# Mutating a nanobody against a Bacillales DNA-binding protein

The target is a DNA-binding protein from Bacillales, or possibly one domain of it: MQRTVITPPEAAEFLGIHKETVYIMCRTNRLPHFRVGKKIYFRVDSLNEWINKQINESVQPINEEEA

The starting binder is a 118-residue nanobody: EVQLVESGGGLVQPGGSLRLSCTASGMISDVLAMGWYRQAPGNQRELAATIISSGRTIYADSVKGRFTISRDKNTVYLQMNSLKPEDTAVYYCHLLRLDYSALTVNYWGQGTQVTVSS

Backbone model:
């Protein structure tokens, strides 16, 4: 059975980042998510699309080549 | 701040192989992806391969089966086999991370030339 919906700890593992960052991104509306009541969830396909968008938007060093 | 140090480019005959390396120094946590983009003269920069910090890989269709990306901590490698003239480009190491405010930040290497020609 394919799992298409995951929790914030699972999303953090999926993305390879800290859980705290996932919650910050949801609070600031920077990561695609949805809510059922007070609980936050993610569609895996939406996370993959978000990642692809970030990677595609990285094709041009618009501002700086380093921070 | 992050700096990327690339190596491994050069001139190779069609059908040949090259291995690119890129090491990130001054690494900050929450690295989302490391990878390689390429740009041929007169074209837009395009993704060649990237590896997400979870271990998943993404390849351009034009390189699937020929290129292999891998990562060991702060170093990303691109093994390029069965090289074709159309692979000729400047290859840029790329690192995508999230800063303290969870904003995406991109870092780029200076680029290394890969030339596939007889």
């Amino acid at each position: 059975m394919q799992r298409t919906v995951i929790t914030p700890p699972e999303a953090a593992e999926f993305l390879g980042i800290h859980k705290e960052t996932v919650y910050i991104m949801c609070r600031t509306n920077r990561l695609p998510h949805f809510r059922v009541g007070k609980k936050i969830y993610f569609r895996v396909d939406s996370l993959n699309e978000w990642i692809n968008k970030q990677i595609n938007e990285s094709v041009q060093p618009i501002n700086e080549e380093e921070a | 701040e992050v700096q990327l140090v690339e190596s491994g480019g050069g001139l190779v005959q069609p059908g040949g192989s090259l291995r690119l390396s890129c090491t990130a120094s001054g690494m900050i946590s929450d690295v989302l992806a490391m990878g390689w983009y390429r740009q041929a003269p007169g074209n837009q920069r395009e993704l060649a391969a990237t590896i997400i910090s979870s271990g998943r890989t993404i390849y351009a269709d034009s390189v699937k089966g020929r290129f292999t990306i891998s990562r060991d901590k702060n170093t990303v490698y691109l093994q390029m086999n069965s090289l074709k003239p159309e692979d000729t480009a400047v290859y840029y190491c790329h690192l995508l991370r999230l800063d303290y405010s969870a904003l995406t930040v991109n870092y780029w290497g200076q680029g290394t030339q890969v030339t596939v020609s007889s």

The site is largely helical. Target residues F14, L15, I17, I24, M25, W50, I51 and I55 offer hydrophobic surface, while H18, T21, N48, S58 and exposed backbone offer hydrogen bonds. The nanobody meets them with its three binding loops, CDR1 to CDR3, and part of its framework. Numbering is sequential along each chain and follows no antibody scheme.

Every structure and outcome here is computed, with none measured in an assay. Each mutant is built on the current lead, the best design so far, and compared with it. Mutations are always in the binder.

## L32Y and T50F

Together, L32Y and T50F likely disfavor complex formation. In the starting design, CDR1's L32 rests against target L15 and W50, and CDR2's T50 against target I55. The mutant cannot be placed reliably, so its contacts are unknown. The aromatic rings may crowd these hydrophobic spots, though either mutation could be responsible. The starting design remains the lead.

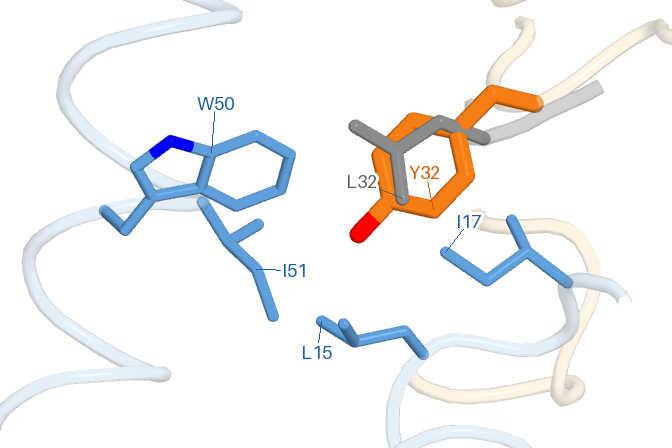
L32Y beside target L15, I17, W50 and I51, with the old side chain gray, the new one orange and target residues blue. These views use one predicted model apiece and draw its polar contacts as dashes; some don't hold up in repeat predictions, and the text doesn't count them.

## I52L and H94S

Our model suggests that I52L with H94S has little effect on recognition of the target. At CDR2 position 52, leucine meets target I51 as isoleucine does. In CDR3, serine gives up H94's hydrogen bond and packing with target S58, and elsewhere binder S54 loses its bond to the backbone of target F14. These bonds appear dispensable in this combination. Neither mutation is kept.

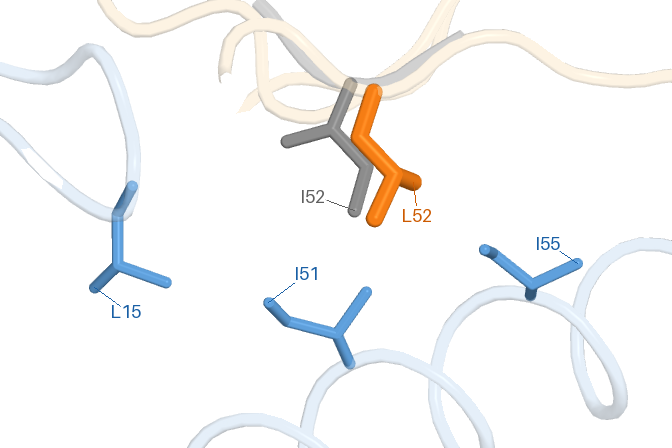
I52L with target L15, I51 and I55.

## Y107R

With Y107R, predicted binding stays about where it is in the current lead. Neither tyrosine nor arginine at this CDR3 position makes lasting contact with the target, which may be why the added charge matters so little. Y107 stays.

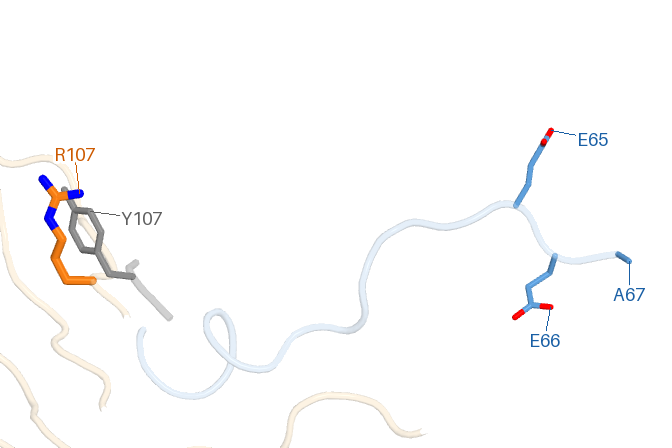
Y107R with target E65, E66 and A67.

## L96F and Y100S

Predicted binding after L96F and Y100S is worse than that of the current lead. In the lead's CDR3, L96 lies against target Q54 and Y100 grazes target I24. The mutant has no dependable placement, so contacts cannot tell us whether the cost comes from adding one ring or removing the other. Both mutations are dropped.

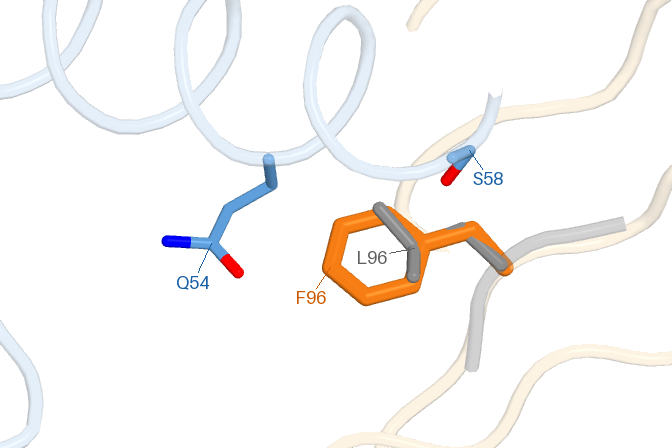
L96F with target Q54 and S58.

## D30N, S54N and T104P

For D30N, S54N and T104P, the computed verdict is neutral. In CDR1, N30 keeps aspartate's hydrogen bonds to target T21 and the H18 backbone, but loses the other bond to H18 and the packing against T21. In CDR2, N54 stays against target F14 without serine's bond to its backbone. CDR3's P104 brushes target Q54, as threonine does. A negative charge at binder position 30 thus seems unnecessary. The lead is unchanged.

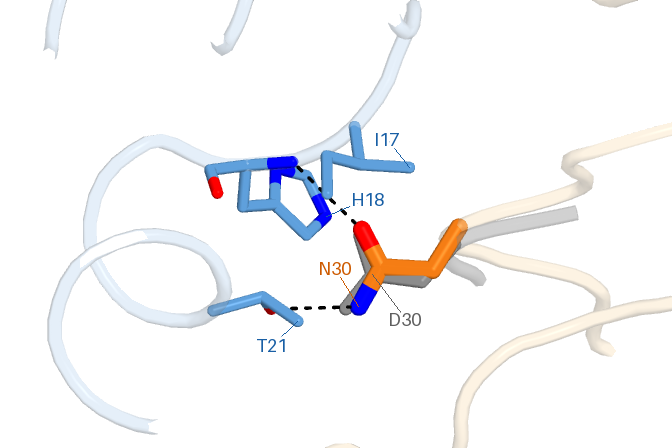
D30N with target I17, H18 and T21.

## D30Q and A33L

D30Q and A33L together are predicted to favor complex formation. Both lie in CDR1. Q30 preserves the hydrogen bonds to target H18, although here it loses aspartate's contacts with target I17 and T21. Where A33 has no consistent partner, L33 just reaches target I51 and I55. Extending a nonpolar side chain toward these isoleucines may help, but this mutant cannot separate the two effects. It becomes the current lead.

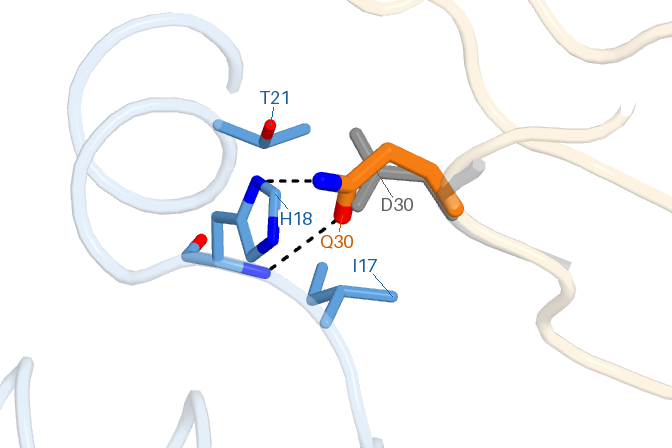
D30Q with target I17, H18 and T21.

## I52V, A102L and T104P

Our model suggests that I52V, A102L and T104P together hinder recognition. The shorter V52 in CDR2 leaves target I51 and only skims F14 and L15. In CDR3, L102 adds target T21 to alanine's contacts with I24 and M25, and P104 settles against target W50 and Q54. The framework gains packing too, but binder Q30 loses its whole hold on target H18. Added contacts may not repay such losses. All three mutations are discarded.

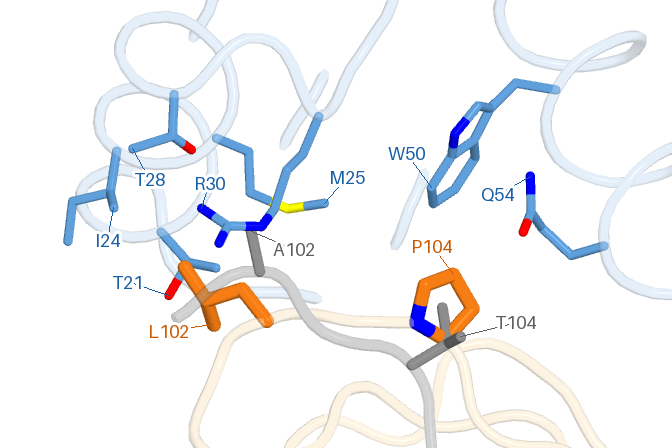
A102L and T104P with target T21, I24, M25, W50 and Q54.

## S53W

With S53W, predicted binding improves on the current lead. This CDR2 serine touches target G16 and hydrogen-bonds to its backbone, whereas tryptophan makes only glancing contact with target L15 and G16. Elsewhere, binder N106 gains packing against target S58. The broad ring may shelter nonpolar surface, but the contacts do not clearly explain the gain. W53 is carried forward.

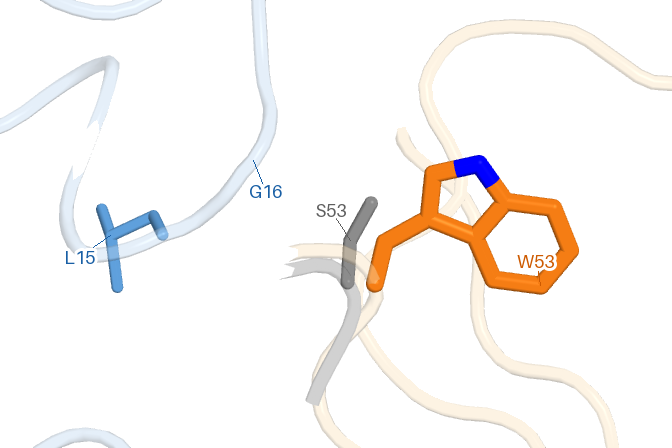
S53W with target L15 and G16.

## L103R

Modelled binding after L103R is on par with that of the current lead. Both side chains at this CDR3 position lie against target R30. Arginine brings two positive charges close together, but its long hydrocarbon stem may preserve enough of leucine's packing to make that tolerable. The lead retains L103.

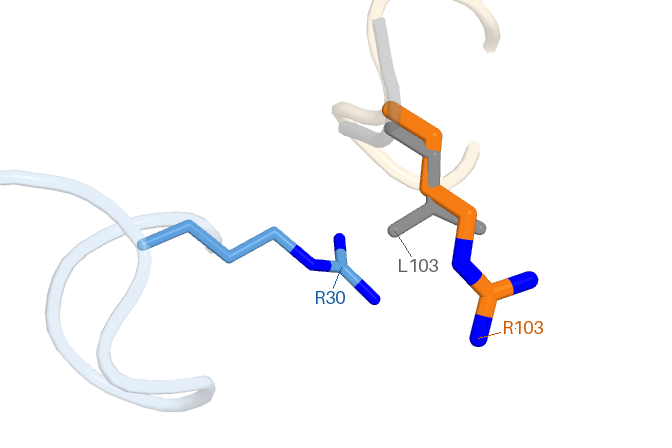
L103R with target R30.

## L33A

Looking at L33A, the predicted verdict is unfavorable. This CDR1 reversion trades leucine's light contacts with target I51, Q54 and I55 for alanine packing against I55. Binder Q30 and W53 gain contacts, but L32 and I52 both lose target L15, and S54 loses its bond to the target F14 backbone. Tested alone, leucine does contribute, perhaps by seating neighboring residues on the hydrophobic patch. L33 stays.

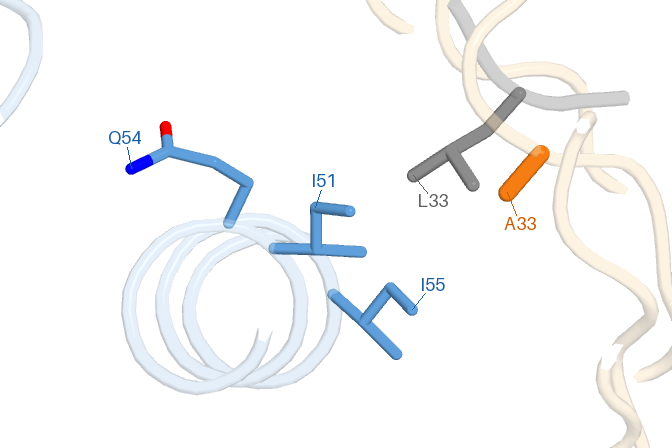
L33A with target I51, Q54 and I55.

## Q30Y

Q30Y is predicted to strongly disfavor complex formation. In the current lead, this CDR1 glutamine hydrogen-bonds to target H18, its backbone and T21. With tyrosine, no trustworthy arrangement of the complex emerges. Aspartate, asparagine and glutamine all find polar partners here, so a bulky, rigid ring probably cannot fit the same space. Q30 is retained.

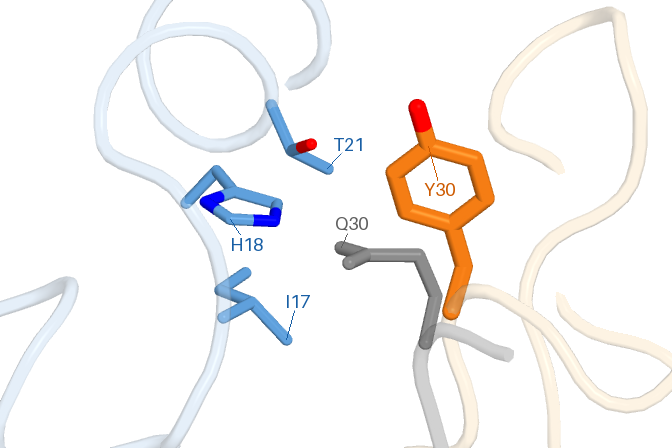
Q30Y with target I17, H18 and T21.

## I52Y, S54L and A102S

Our model suggests that I52Y, S54L and A102S together greatly hinder recognition. In CDR2, Y52 keeps target I51 but loses L15, and L54 exchanges the bond to the target F14 backbone for contact with E13 and G16. CDR3's S102 keeps target M25 but loses I24.

The nanobody shifts, gaining some packing while breaking hydrogen bonds from its Q30 to target H18 and from its Y37 to the target I55 backbone. Extra bulk in CDR2 may drive the movement, though no single mutation can be blamed. None is kept.

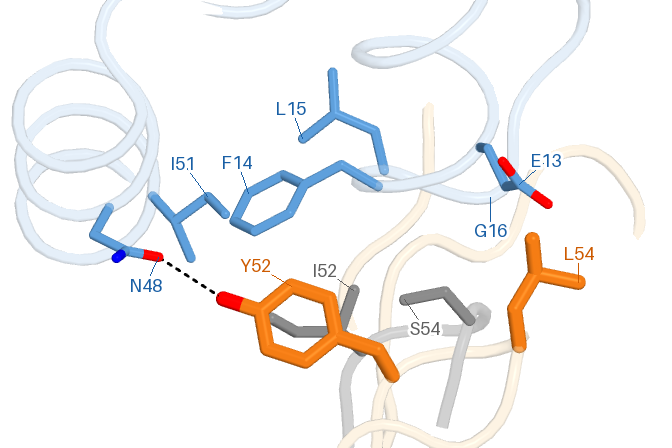
I52Y and S54L with target E13, F14, L15, G16 and I51.

## S29D, S101R and L103R

With S29D, S101R and L103R, computed binding improves relative to the current lead. CDR1's D29 edges up to target H18, where serine has no stable contact. In CDR3, S101's faint contacts with target I24 and R30 give way to a hydrogen bond from the R101 backbone to target R30. Binder R103 again lies against that arginine despite their like charges.

Since L103R alone is neutral, the gain plausibly involves the other mutations or the combination. The new bond uses backbone, so loop shape may matter more than charge. All three enter the lead.

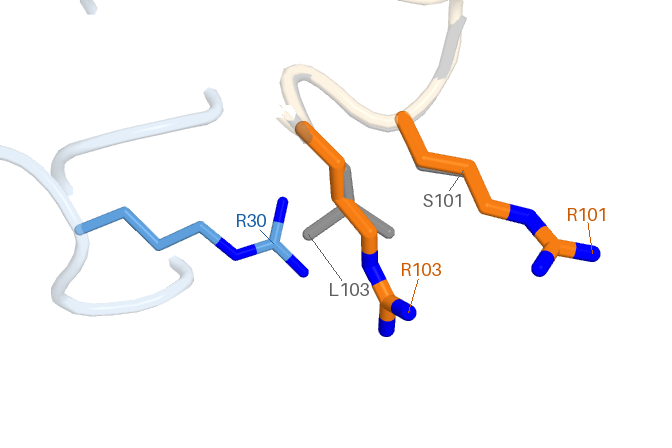
S101R and L103R with target R30.

## T50M

Predicted binding after T50M is worse than that of the current lead. Both residues at this CDR2 position contact target I55, but the mutant loses packing between binder N106 and target S58. Methionine finds no new partner, and together with the earlier mutant containing T50F, this suggests limited room. T50 stays.

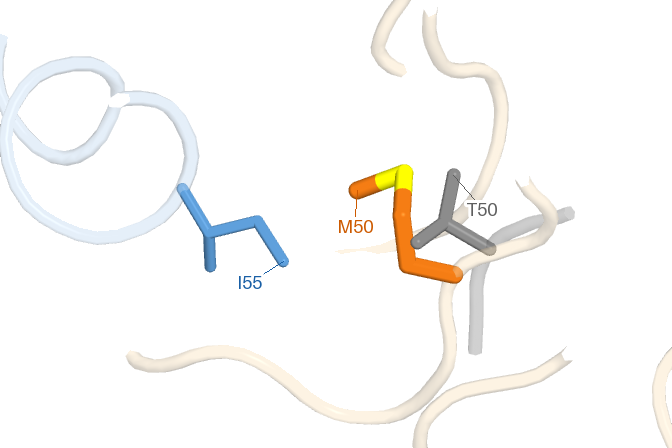
T50M with target I55.

## M34L

For M34L, the modelled verdict is favorable. Neither residue at this CDR1 position makes persistent contact with the target, but neighboring L33 now sits firmly against target I55. The effect may be indirect, with leucine adjusting the packing beneath the loop. This mutant becomes the current lead.

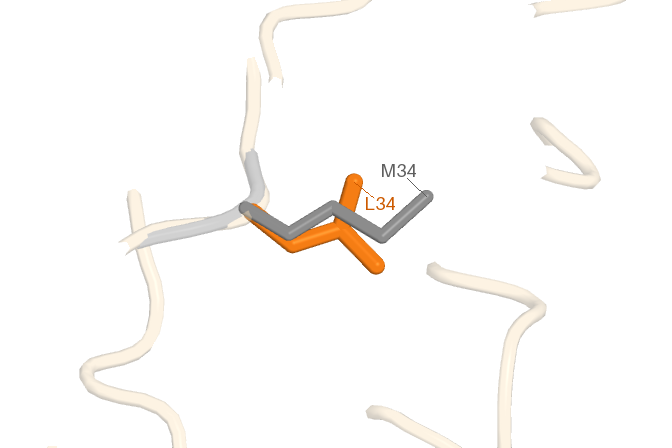
M34L, with no target residue near enough to be drawn.

## L32I

L32I likely disfavors complex formation in the model. This CDR1 leucine contacts target L15 and W50, whereas isoleucine meets target I17 instead. Despite some new packing elsewhere, binder L33 loses target I55, binder L98 loses target T21, and binder Q30 loses a bond to target H18. The two side chains are isomers, so the position of the branch appears to matter. L32 is kept.

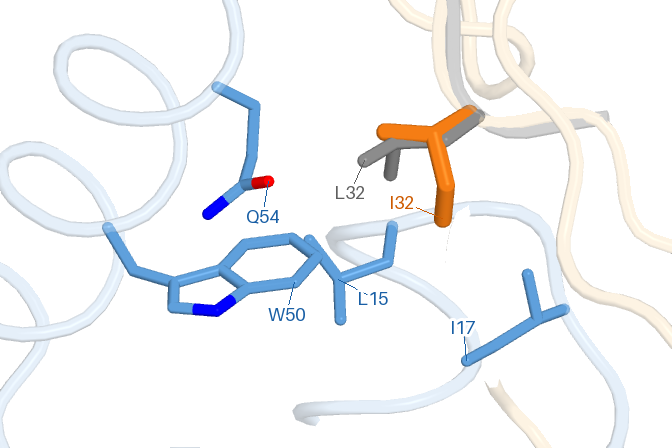
L32I with target L15, I17, W50 and Q54.

## S54D

Our model suggests that S54D hinders recognition. In CDR2, serine's hydrogen bond to the target F14 backbone is replaced by a slight touch on F14. Among other rearrangements, binder D29 takes over a bond to target H18 from Q30, and binder I52 loses target L15.

Earlier mutants lose the F14 bond at no evident cost, so that loss is an incomplete explanation. A negative charge near target E13 and backbone carbonyls may be the greater problem. S54 stays.

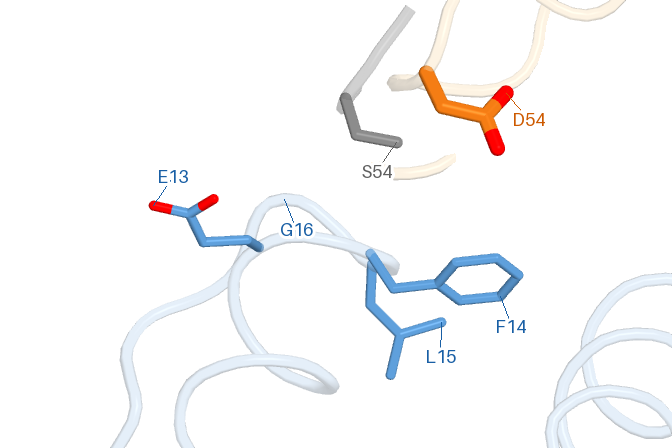
S54D with target E13, F14, L15 and G16.

## R56Y and T104Y

With R56Y and T104Y, predicted binding deteriorates sharply. CDR2's R56 lies along target F14 and hydrogen-bonds to N48, while Y56 hardly reaches N48. In CDR3, Y104 expands threonine's light touch on target Q54 into packing with M25, W50 and Q54. Contacts around target H18 and L15 also rearrange. Losing arginine's dual role may outweigh the new packing, or Y104 may itself disturb the fit. Both are dropped.

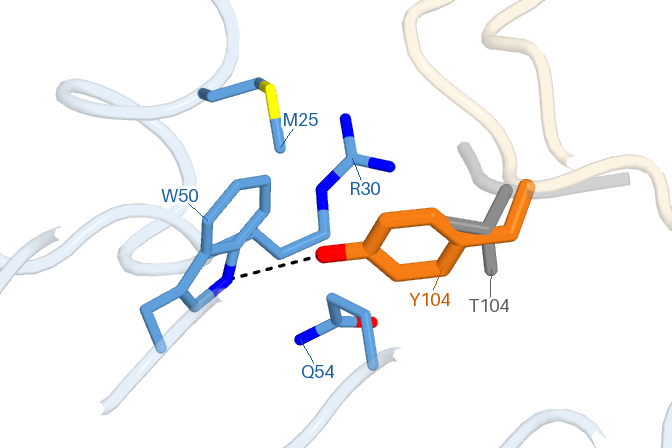
T104Y with target M25, R30, W50 and Q54.

## W53Y

Computed binding after W53Y is worse than that of the current lead. The CDR2 tryptophan brushes target L15 and G16, while tyrosine brushes only L15. The smaller ring may cover less surface, though such faint contacts offer little evidence. W53 stays.

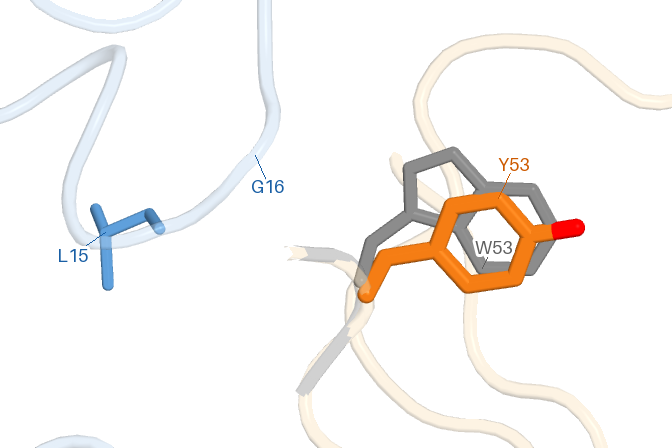
W53Y with target L15 and G16.

## The resulting design

The best design carries S29D, D30Q, A33L, M34L, S53W, S101R and L103R. It is predicted to bind far better than the starting nanobody, and its interface is modelled with confidence.

Its sequence is: EVQLVESGGGLVQPGGSLRLSCTASGMIDQVLLLGWYRQAPGNQRELAATIIWSGRTIYADSVKGRFTISRDKNTVYLQMNSLKPEDTAVYYCHLLRLDYRARTVNYWGQGTQVTVSS

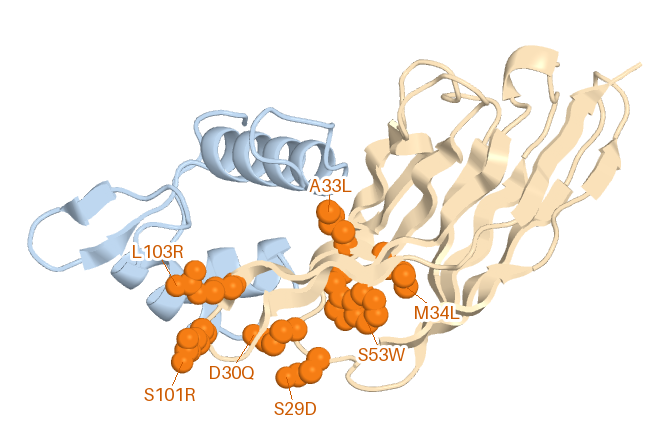
The whole complex, with the target pale blue, the binder pale orange and side chains that differ from the start as orange spheres.

## What this target wants from a binder

Over the target's hydrophobic patch of L15, W50, I51 and I55, the predictions favor closely fitted side chains: leucines at binder positions 32 and 33, a compact threonine at 50, and isoleucine or perhaps leucine at 52. They also favor leucine behind the interface at 34, and tryptophan over serine or tyrosine at 53.

Around that patch, the preferred design uses polar partners. Binder Q30 bonds to target H18 and T21, a small, uncharged S54 meets the target F14 backbone, and binder R56 spans target F14 and N48. In CDR3, L98 and A102 cover the area around target I24 and M25, the backbone engages target R30, and H94 and N106 bond to target S58, although H94 appears replaceable. Framework Y37, never mutated here, bonds to the target I55 backbone.

The predictions argue against tyrosine at binder position 30, isoleucine at 32, alanine at 33, methionine at 50 and aspartate at 54. Aromatic replacements at 32, 50, 52, 56, 96 and 104 also fare poorly, though each is tested only alongside other mutations. Overall, they favor refinements that preserve the hold on target H18 and L15 over extra contacts gained at its expense.